The target is a DUF2508 domain-containing protein from Clostridium.

Target sequence: MVIDDFMNKRNEMTKEELLISIEEVVKELEAIRNYFDNVSDAKLIEVAVYTEAAIKSKYDFLLKEAKKRGINSGRIA

Starting minibinder sequence: MSPKQRRDRRSRRTVRTGSIRVIASLENHIRFFRSLQREDPGSRTINRYIRENERAKARLEALIVRIDAADAAADAAAGLPPDDN

The predicted pose of the binder on its target:
């Protein structure tokens, strides 16, 4: 079915799409740090730590994908 | 309202705004991982990532509720009418 073919092609990211996605996640992580900067409440600090870890999961996935494809990760922070 | 109360409210509003934006990011990440889960439903790693993101979202939603309650309590103490936001 045509829809299934489209979805299969969409599951394989290009090199450029992968690098852009990594840059986007890095910006999201920076935003989280800025939003929760100066927080002294321990419960808010705990929330911030768990949230950063959750967002980082996409970063970790994308980095593993780049390494599998042999993409130069020297430009990835 | 005292200078301290103004600083505390500004801090809560900043965290609230950030939480809304981060929730949107978590929702996007959950959709991303769920599309991958369809292709590999037994992946322990992808399943764990989904659970971690769902949990973080729930914690931020609870945080927003607490922030709104704190702002409502501050408004009541100052004699201001309740705020719907």
């Amino acid at each position: 079915m045509v829809i299934d073919d489209f979805m299969n092609k969409r599951n394989e990211m290009t090199k450029e799409e992968l690098l852009i996605s990594i840059e986007e996640v890095v910006k999201e992580l920076e935003a989280i740090r800025n939003y929760f900067d100066n927080v002294s409440d321990a419960k808010l600090i705990e929330v911030a730590v768990y949230t950063e870890a959750a967002i980082k999961s996409k970063y970790d996935f994308l980095l593993k994908e780049a390494k599998k494809r042999g993409i130069n990760s020297g430009r990835i922070a | 309202m005292s200078p301290k109360q103004r600083r505390d409210r500004r801090s809560r509003r900043t965290v609230r705004t950030g939480s809304i934006r981060v929730i949107a990011s978590l929702e996007n990440h959950i959709r991303f991982f769920r599309s991958l889960q369809r292709e590999d439903p037994g992946s322990r790693t992808i399943n764990r990532y989904i659970r971690e993101n769902e949990r973080a979202k729930a914690r931020l939603e609870a945080l927003i509720v607490r922030i709104d309650a704190a702002d409502a309590a501050a408004d009541a103490a100052a004699g201001l009418p309740p705020d719907d936001n």

Nothing here was measured: every structure and every effect on binding is a prediction.

The first mutant changed the binder's arginine 66 to glutamate, and the predicted outcome, relative to the starting design, was a loss. Arg66, in the second helix, had no steady partner, and Glu66 only grazed the target's Lys43. The binder's Val15 and Val22 picked up packing against target Leu44 and Thr51, respectively, so the contacts did not explain the drop.

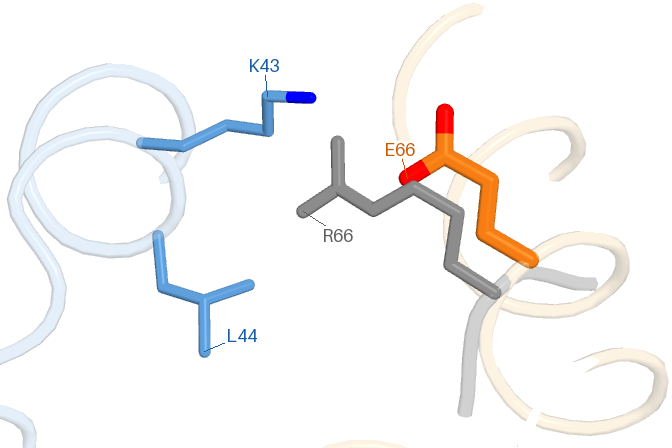
Arginine 66 to glutamate beside target Lys43 and Leu44, with the old side chain gray, the new one orange and target residues blue. Only one of the repeated predictions is pictured each time, with dashes for its possible hydrogen bonds; only those that persist from model to model count as bonds in the text.

As for alanine 56 to isoleucine together with arginine 66 to tyrosine, the binder ended up with far worse predicted binding and could not be placed reliably. Ala56, in the second helix, had lightly touched the target's Tyr50, Thr51 and Ala54. A branched side chain may have crowded that spot, but the two replacements could not be judged separately.

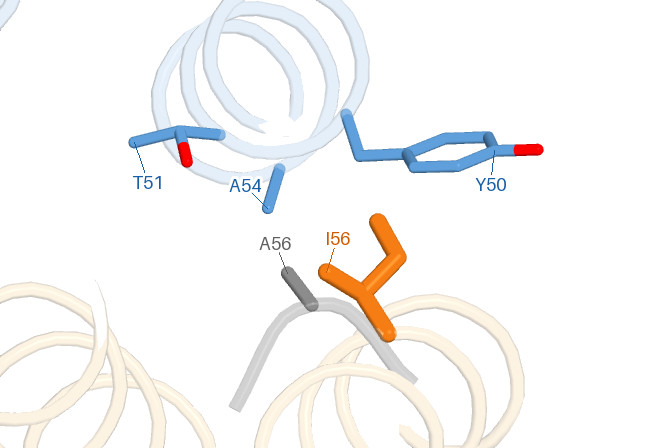
Alanine 56 to isoleucine, with target Tyr50, Thr51 and Ala54.

If glutamate 52 went to valine, the starting design was predicted to remain by far the better binder. Glu52, also in the second helix, had only brushed the target's Ala54 and Ser57, yet the mutant had no dependable docking arrangement. Such light contacts hardly explained that, though valine's poor fit to helices and lack of a polar tip may have mattered.

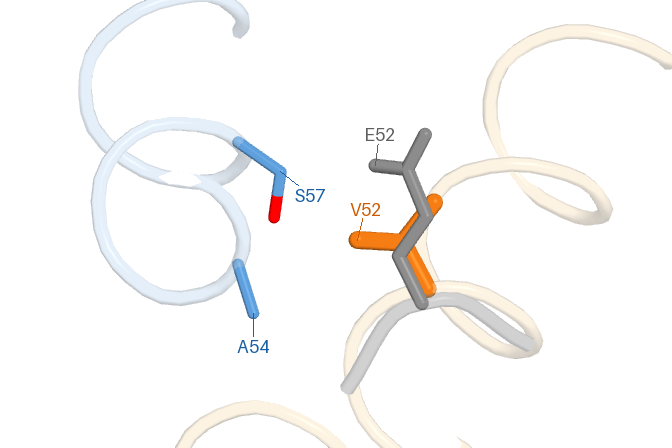
Glutamate 52 to valine, with target Ala54 and Ser57.

Against the target, the tyrosine 49 to threonine form performed far worse in the prediction than the best design so far. Tyr49 had reached from the second helix to lie against the target's Ser57 and Phe61. Threonine probably could not cover the surface that the ring had, and no convincing complex emerged.

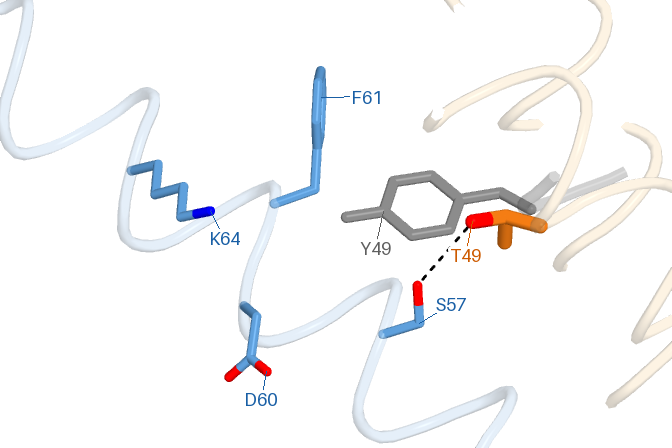
Tyrosine 49 to threonine, with target Ser57, Asp60, Phe61 and Lys64.

According to the prediction, the phenylalanine 32 to histidine mutant bound much more weakly than the best design so far. Phe32, in the first helix, had rested on the target's Lys58 and Phe61, and with histidine the binding mode became uncertain. A lysine's hydrocarbon stem and an aromatic ring make a greasy surface, which probably suited the smaller, more polar histidine poorly.

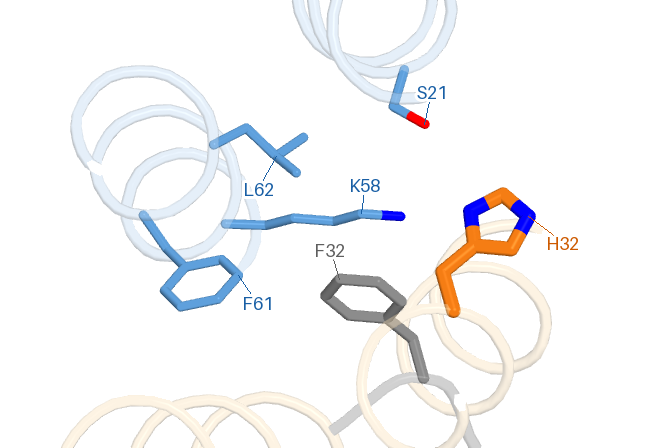
Phenylalanine 32 to histidine, with target Lys58, Phe61 and Leu62.

The mutant combining phenylalanine 32 to tyrosine with asparagine 53 to leucine was expected to bind far less tightly than the best design so far. Asn53, in the second helix, had packed against the target's Ala54 and hydrogen-bonded to its backbone and to Ser57. Leucine's side chain cannot make those bonds, while tyrosine added a hydroxyl to the ring that had met target Lys58 and Phe61. Either could have caused the loss of a reliable pose.

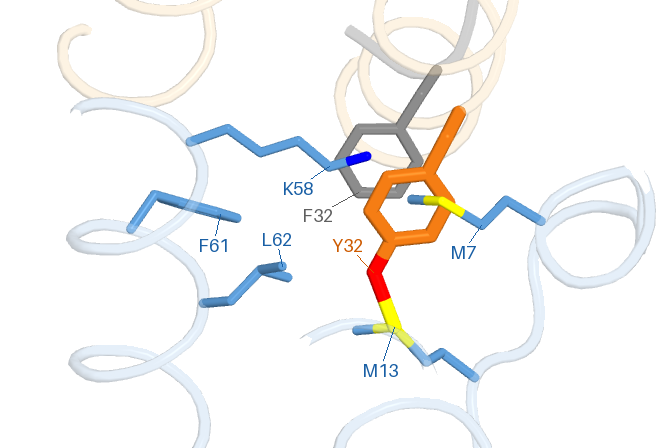
Phenylalanine 32 to tyrosine, with target Met13, Lys58, Phe61 and Leu62.

For glycine 18 to isoleucine plus tyrosine 49 to isoleucine, the computed outcome was a large loss against the best design so far, with no trustworthy placement. Gly18, in the first helix, had just touched the target's Tyr35, so added bulk might have clashed there. Removing the Tyr49 ring from target Ser57 and Phe61 echoed the threonine mutant, but the blame could not be divided.

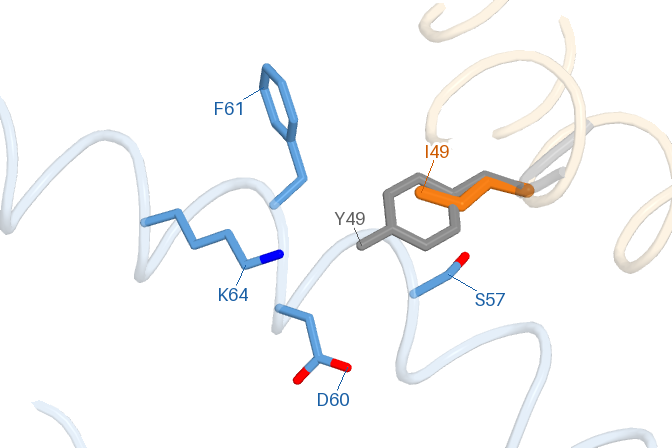
Tyrosine 49 to isoleucine, laid onto the earlier design's pose, with target Ser57, Asp60, Phe61 and Lys64.

With phenylalanine 33 to tyrosine and arginine 38 to isoleucine, both in the first helix, the binder ended up with much weaker modelled binding and no settled position. Phe33 had packed against the target's Lys58 and Phe61, whereas Arg38 had no lasting target contact. A hydroxyl forced into that packing was a plausible cause, although losing a charged, helix-friendly arginine could also have hurt.

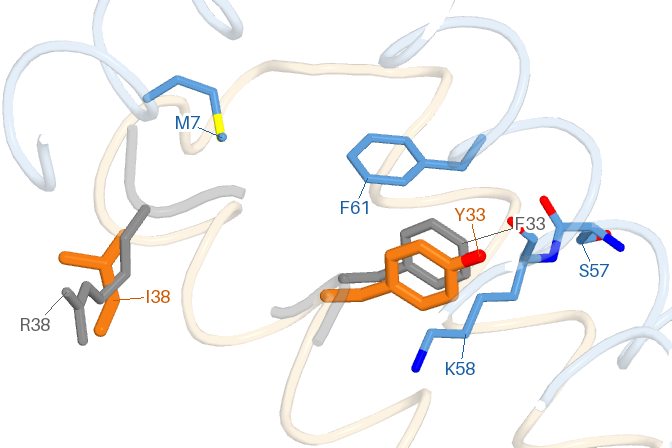
Phenylalanine 33 to tyrosine and arginine 38 to isoleucine, with target Ser57, Lys58 and Phe61.

If histidine 29 became tyrosine, the best design so far was predicted to stay far ahead. His29, in the first helix, had hydrogen-bonded to the target's Glu28 while packing against Glu28, Ile55 and Lys58. Tyrosine carries its hydrogen-bonding group much farther out and probably could not do both jobs in that space. Its complex could not be modelled with confidence.

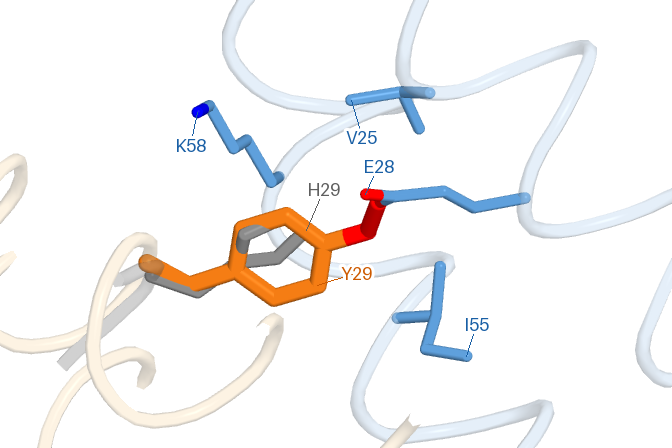
Histidine 29 to tyrosine, with target Val25, Glu28, Ile55 and Lys58.

The histidine 29 to tryptophan form performed worse in the prediction than the best design so far. The binder shifted, and Trp29 lay against the target's Lys58, Phe61 and Leu62, without the bond to Glu28. Binder Ser25 and Tyr49 gained hydrogen bonds to target Lys58 and Asp60, respectively, and binder Arg55 met target Tyr50. However, binder Val15 left target Phe36 and binder Arg21 let go of target Tyr35. The larger ring apparently found new packing at the expense of the original fit.

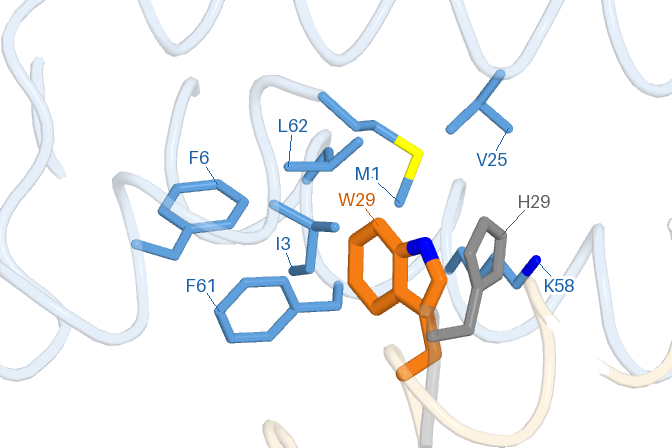
Histidine 29 to tryptophan, with target Val25, Lys58, Phe61 and Leu62.

According to the prediction, the leucine 60 to glycine mutant bound less well than the best design so far, and its placement was uncertain. Leu60 had packed against the target's Val47. Glycine removed that hydrophobic side chain and may also have loosened the second helix.

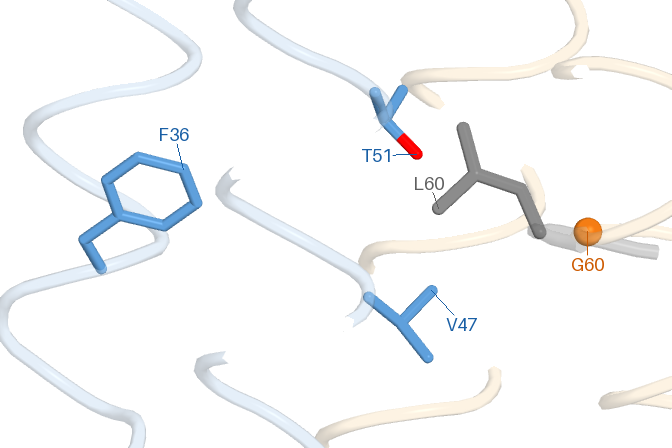
Leucine 60 to glycine, with target Phe36, Val47 and Thr51.

The leucine 36 to valine mutant was expected to bind more tightly than the best design so far, and it was carried forward. Like the leucine, Val36 packed from the first helix against the target's Phe61. In addition, binder Ile46 now reached Phe61, and binder Phe33 met target Ser57. The shorter side chain may have let its neighbours settle closer while keeping the patch hydrophobic.

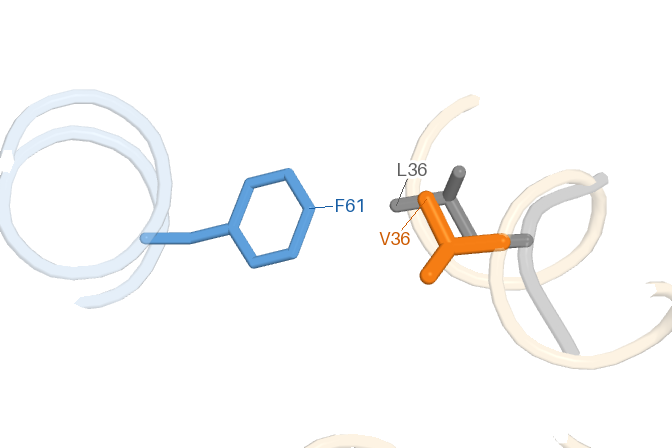
Leucine 36 to valine, with target Phe61.

For phenylalanine 33 to leucine, made on the Val36 design, the predicted outcome was a large loss. Phe33 had spanned the target's Ser57, Lys58 and Phe61, and the mutant gave no credible complex. Since leucine is also hydrophobic, the size and flat shape of the ring probably mattered.

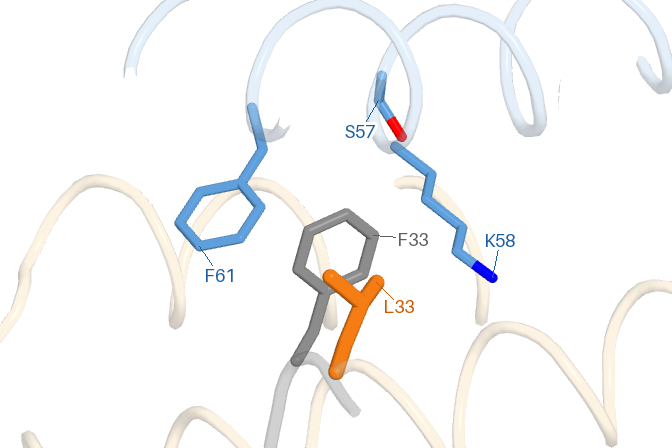
Phenylalanine 33 to leucine, with target Ser57, Lys58 and Phe61.

As for valine 22 to leucine with arginine 66 to glutamate, the binder ended up with better predicted binding, and both replacements were kept. Leu22, in the first helix, retained valine's packing against the target's Ile32 and Tyr35 and extended it to Thr51. Where Arg66 had had no steady contact, Glu66 packed against target Lys43 and formed a salt bridge with it. Binder Leu60 regained target Val47, while binder Arg21 and Leu26 lost their packing against target Tyr35 and Ile55, respectively. Glu66 alone had been unfavorable in the starting design, and Leu22 was never tried alone, so neither could take the credit.

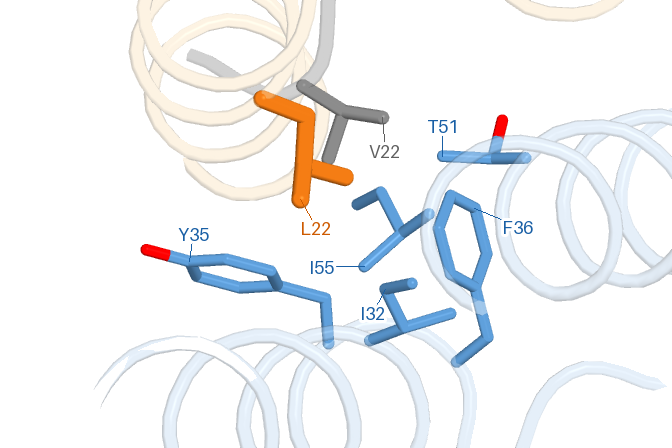
Valine 22 to leucine, with target Ile32, Tyr35, Phe36, Thr51 and Ile55.

If phenylalanine 32 went to lysine, the best design so far was predicted to remain much the stronger binder. The replacement removed the ring lying against the target's Lys58 and Phe61, and no reliable docking remained. Lost packing and a positive charge near Lys58 were both likely liabilities, in keeping with histidine's poor showing here.

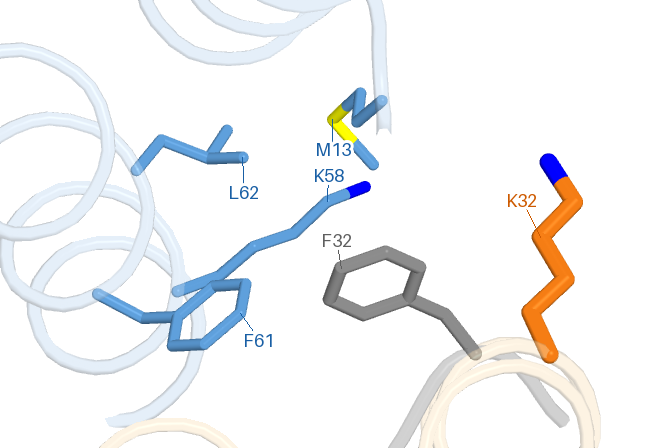
Phenylalanine 32 to lysine, with target Met13, Lys58, Phe61 and Leu62.

The asparagine 53 to serine form performed far worse in the prediction than the best design so far, with its position on the target unresolved. Serine is polar too, but it was probably too short to reproduce asparagine's packing against target Ala54 and its hydrogen bonds to the Ala54 backbone and Ser57.

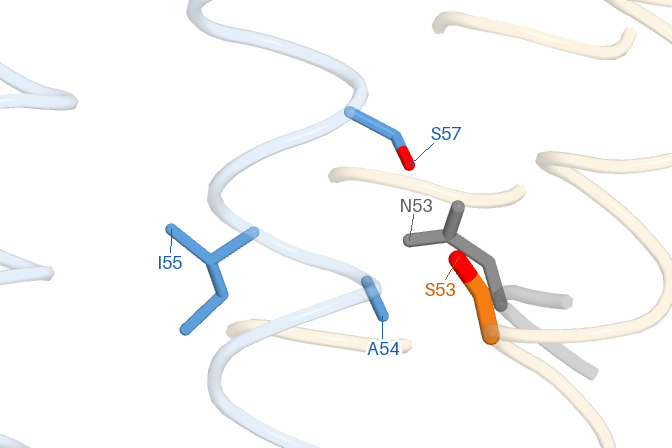
Asparagine 53 to serine, with target Ala54, Ile55 and Ser57.

According to the prediction, the histidine 29 to leucine mutant bound far more weakly than the best design so far and lacked a dependable pose. Leucine might have packed against the target's Ile55 and Lys58 as histidine had, but it could not hydrogen-bond to Glu28. Together with the tyrosine and tryptophan results, this suggested that the site needed both a compact shape and a well-placed polar group.

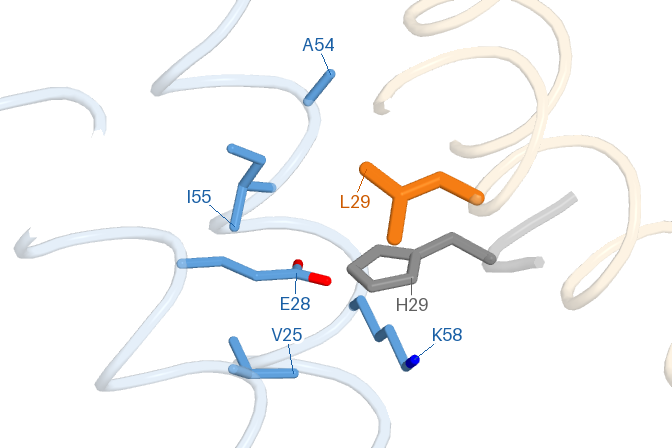
Histidine 29 to leucine, with target Val25, Glu28, Ala54, Ile55 and Lys58.

The glutamate 52 to arginine mutant was expected to bind more tightly than the best design so far, and it took its place. Whereas glutamate had barely reached the target's Ala54 and Ser57, arginine packed against Ala53 and Ala54 and hydrogen-bonded to Ser57. Binder Asn53 gave up its own bond to Ser57. A long stem ending in a polar group seemed to suit these small residues, which also fitted the earlier result with valine.

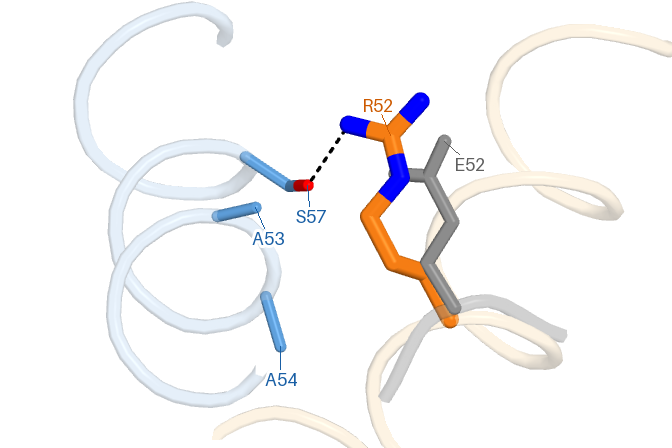
Glutamate 52 to arginine, with target Ala53, Ala54 and Ser57.

That mutant was the best design overall, carrying valine 22 to leucine, leucine 36 to valine, glutamate 52 to arginine and arginine 66 to glutamate. It had a confidently modelled interface and was predicted to bind far better than the starting design.

Final sequence: MSPKQRRDRRSRRTVRTGSIRLIASLENHIRFFRSVQREDPGSRTINRYIRRNERAKARLEALIVEIDAADAAADAAAGLPPDDN

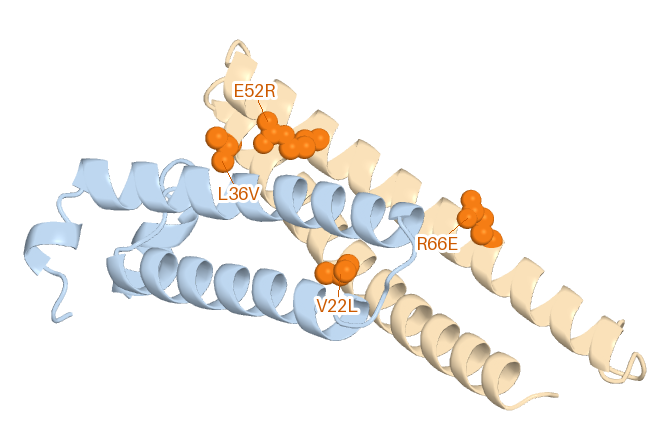
The whole final complex, with the target pale blue, the binder pale orange and the side chains that differ from the start as orange spheres.

The predictions favored hydrophobic packing around the target's Lys58 and Phe61, with phenylalanines at binder positions 32 and 33, a compact valine at 36 and Ile46 alongside. Next to that patch, they favored a tyrosine at binder position 49 against target Ser57. The polar contacts they favored came from binder His29, bonded to target Glu28, Asn53, bonded to the target's Ala54 backbone, and Arg52, bonded to target Ser57.

Farther along, the favored design set binder Leu22 against target Ile32 and Thr51, Leu60 against target Val47, and Val15 and Leu63 against target Phe36. Binder Arg21 and Ser25 added hydrogen bonds to target Tyr35 and Glu28, respectively. The case for binder Glu66 was weaker, since its salt bridge was not among the final design's steady contacts.

The predictions argued against polar or charged side chains at binder position 32, trading the rings at 33 or 49 for smaller groups, and putting a larger ring or leucine at 29. They also disfavored valine at 52, serine at 53 and glycine at 60.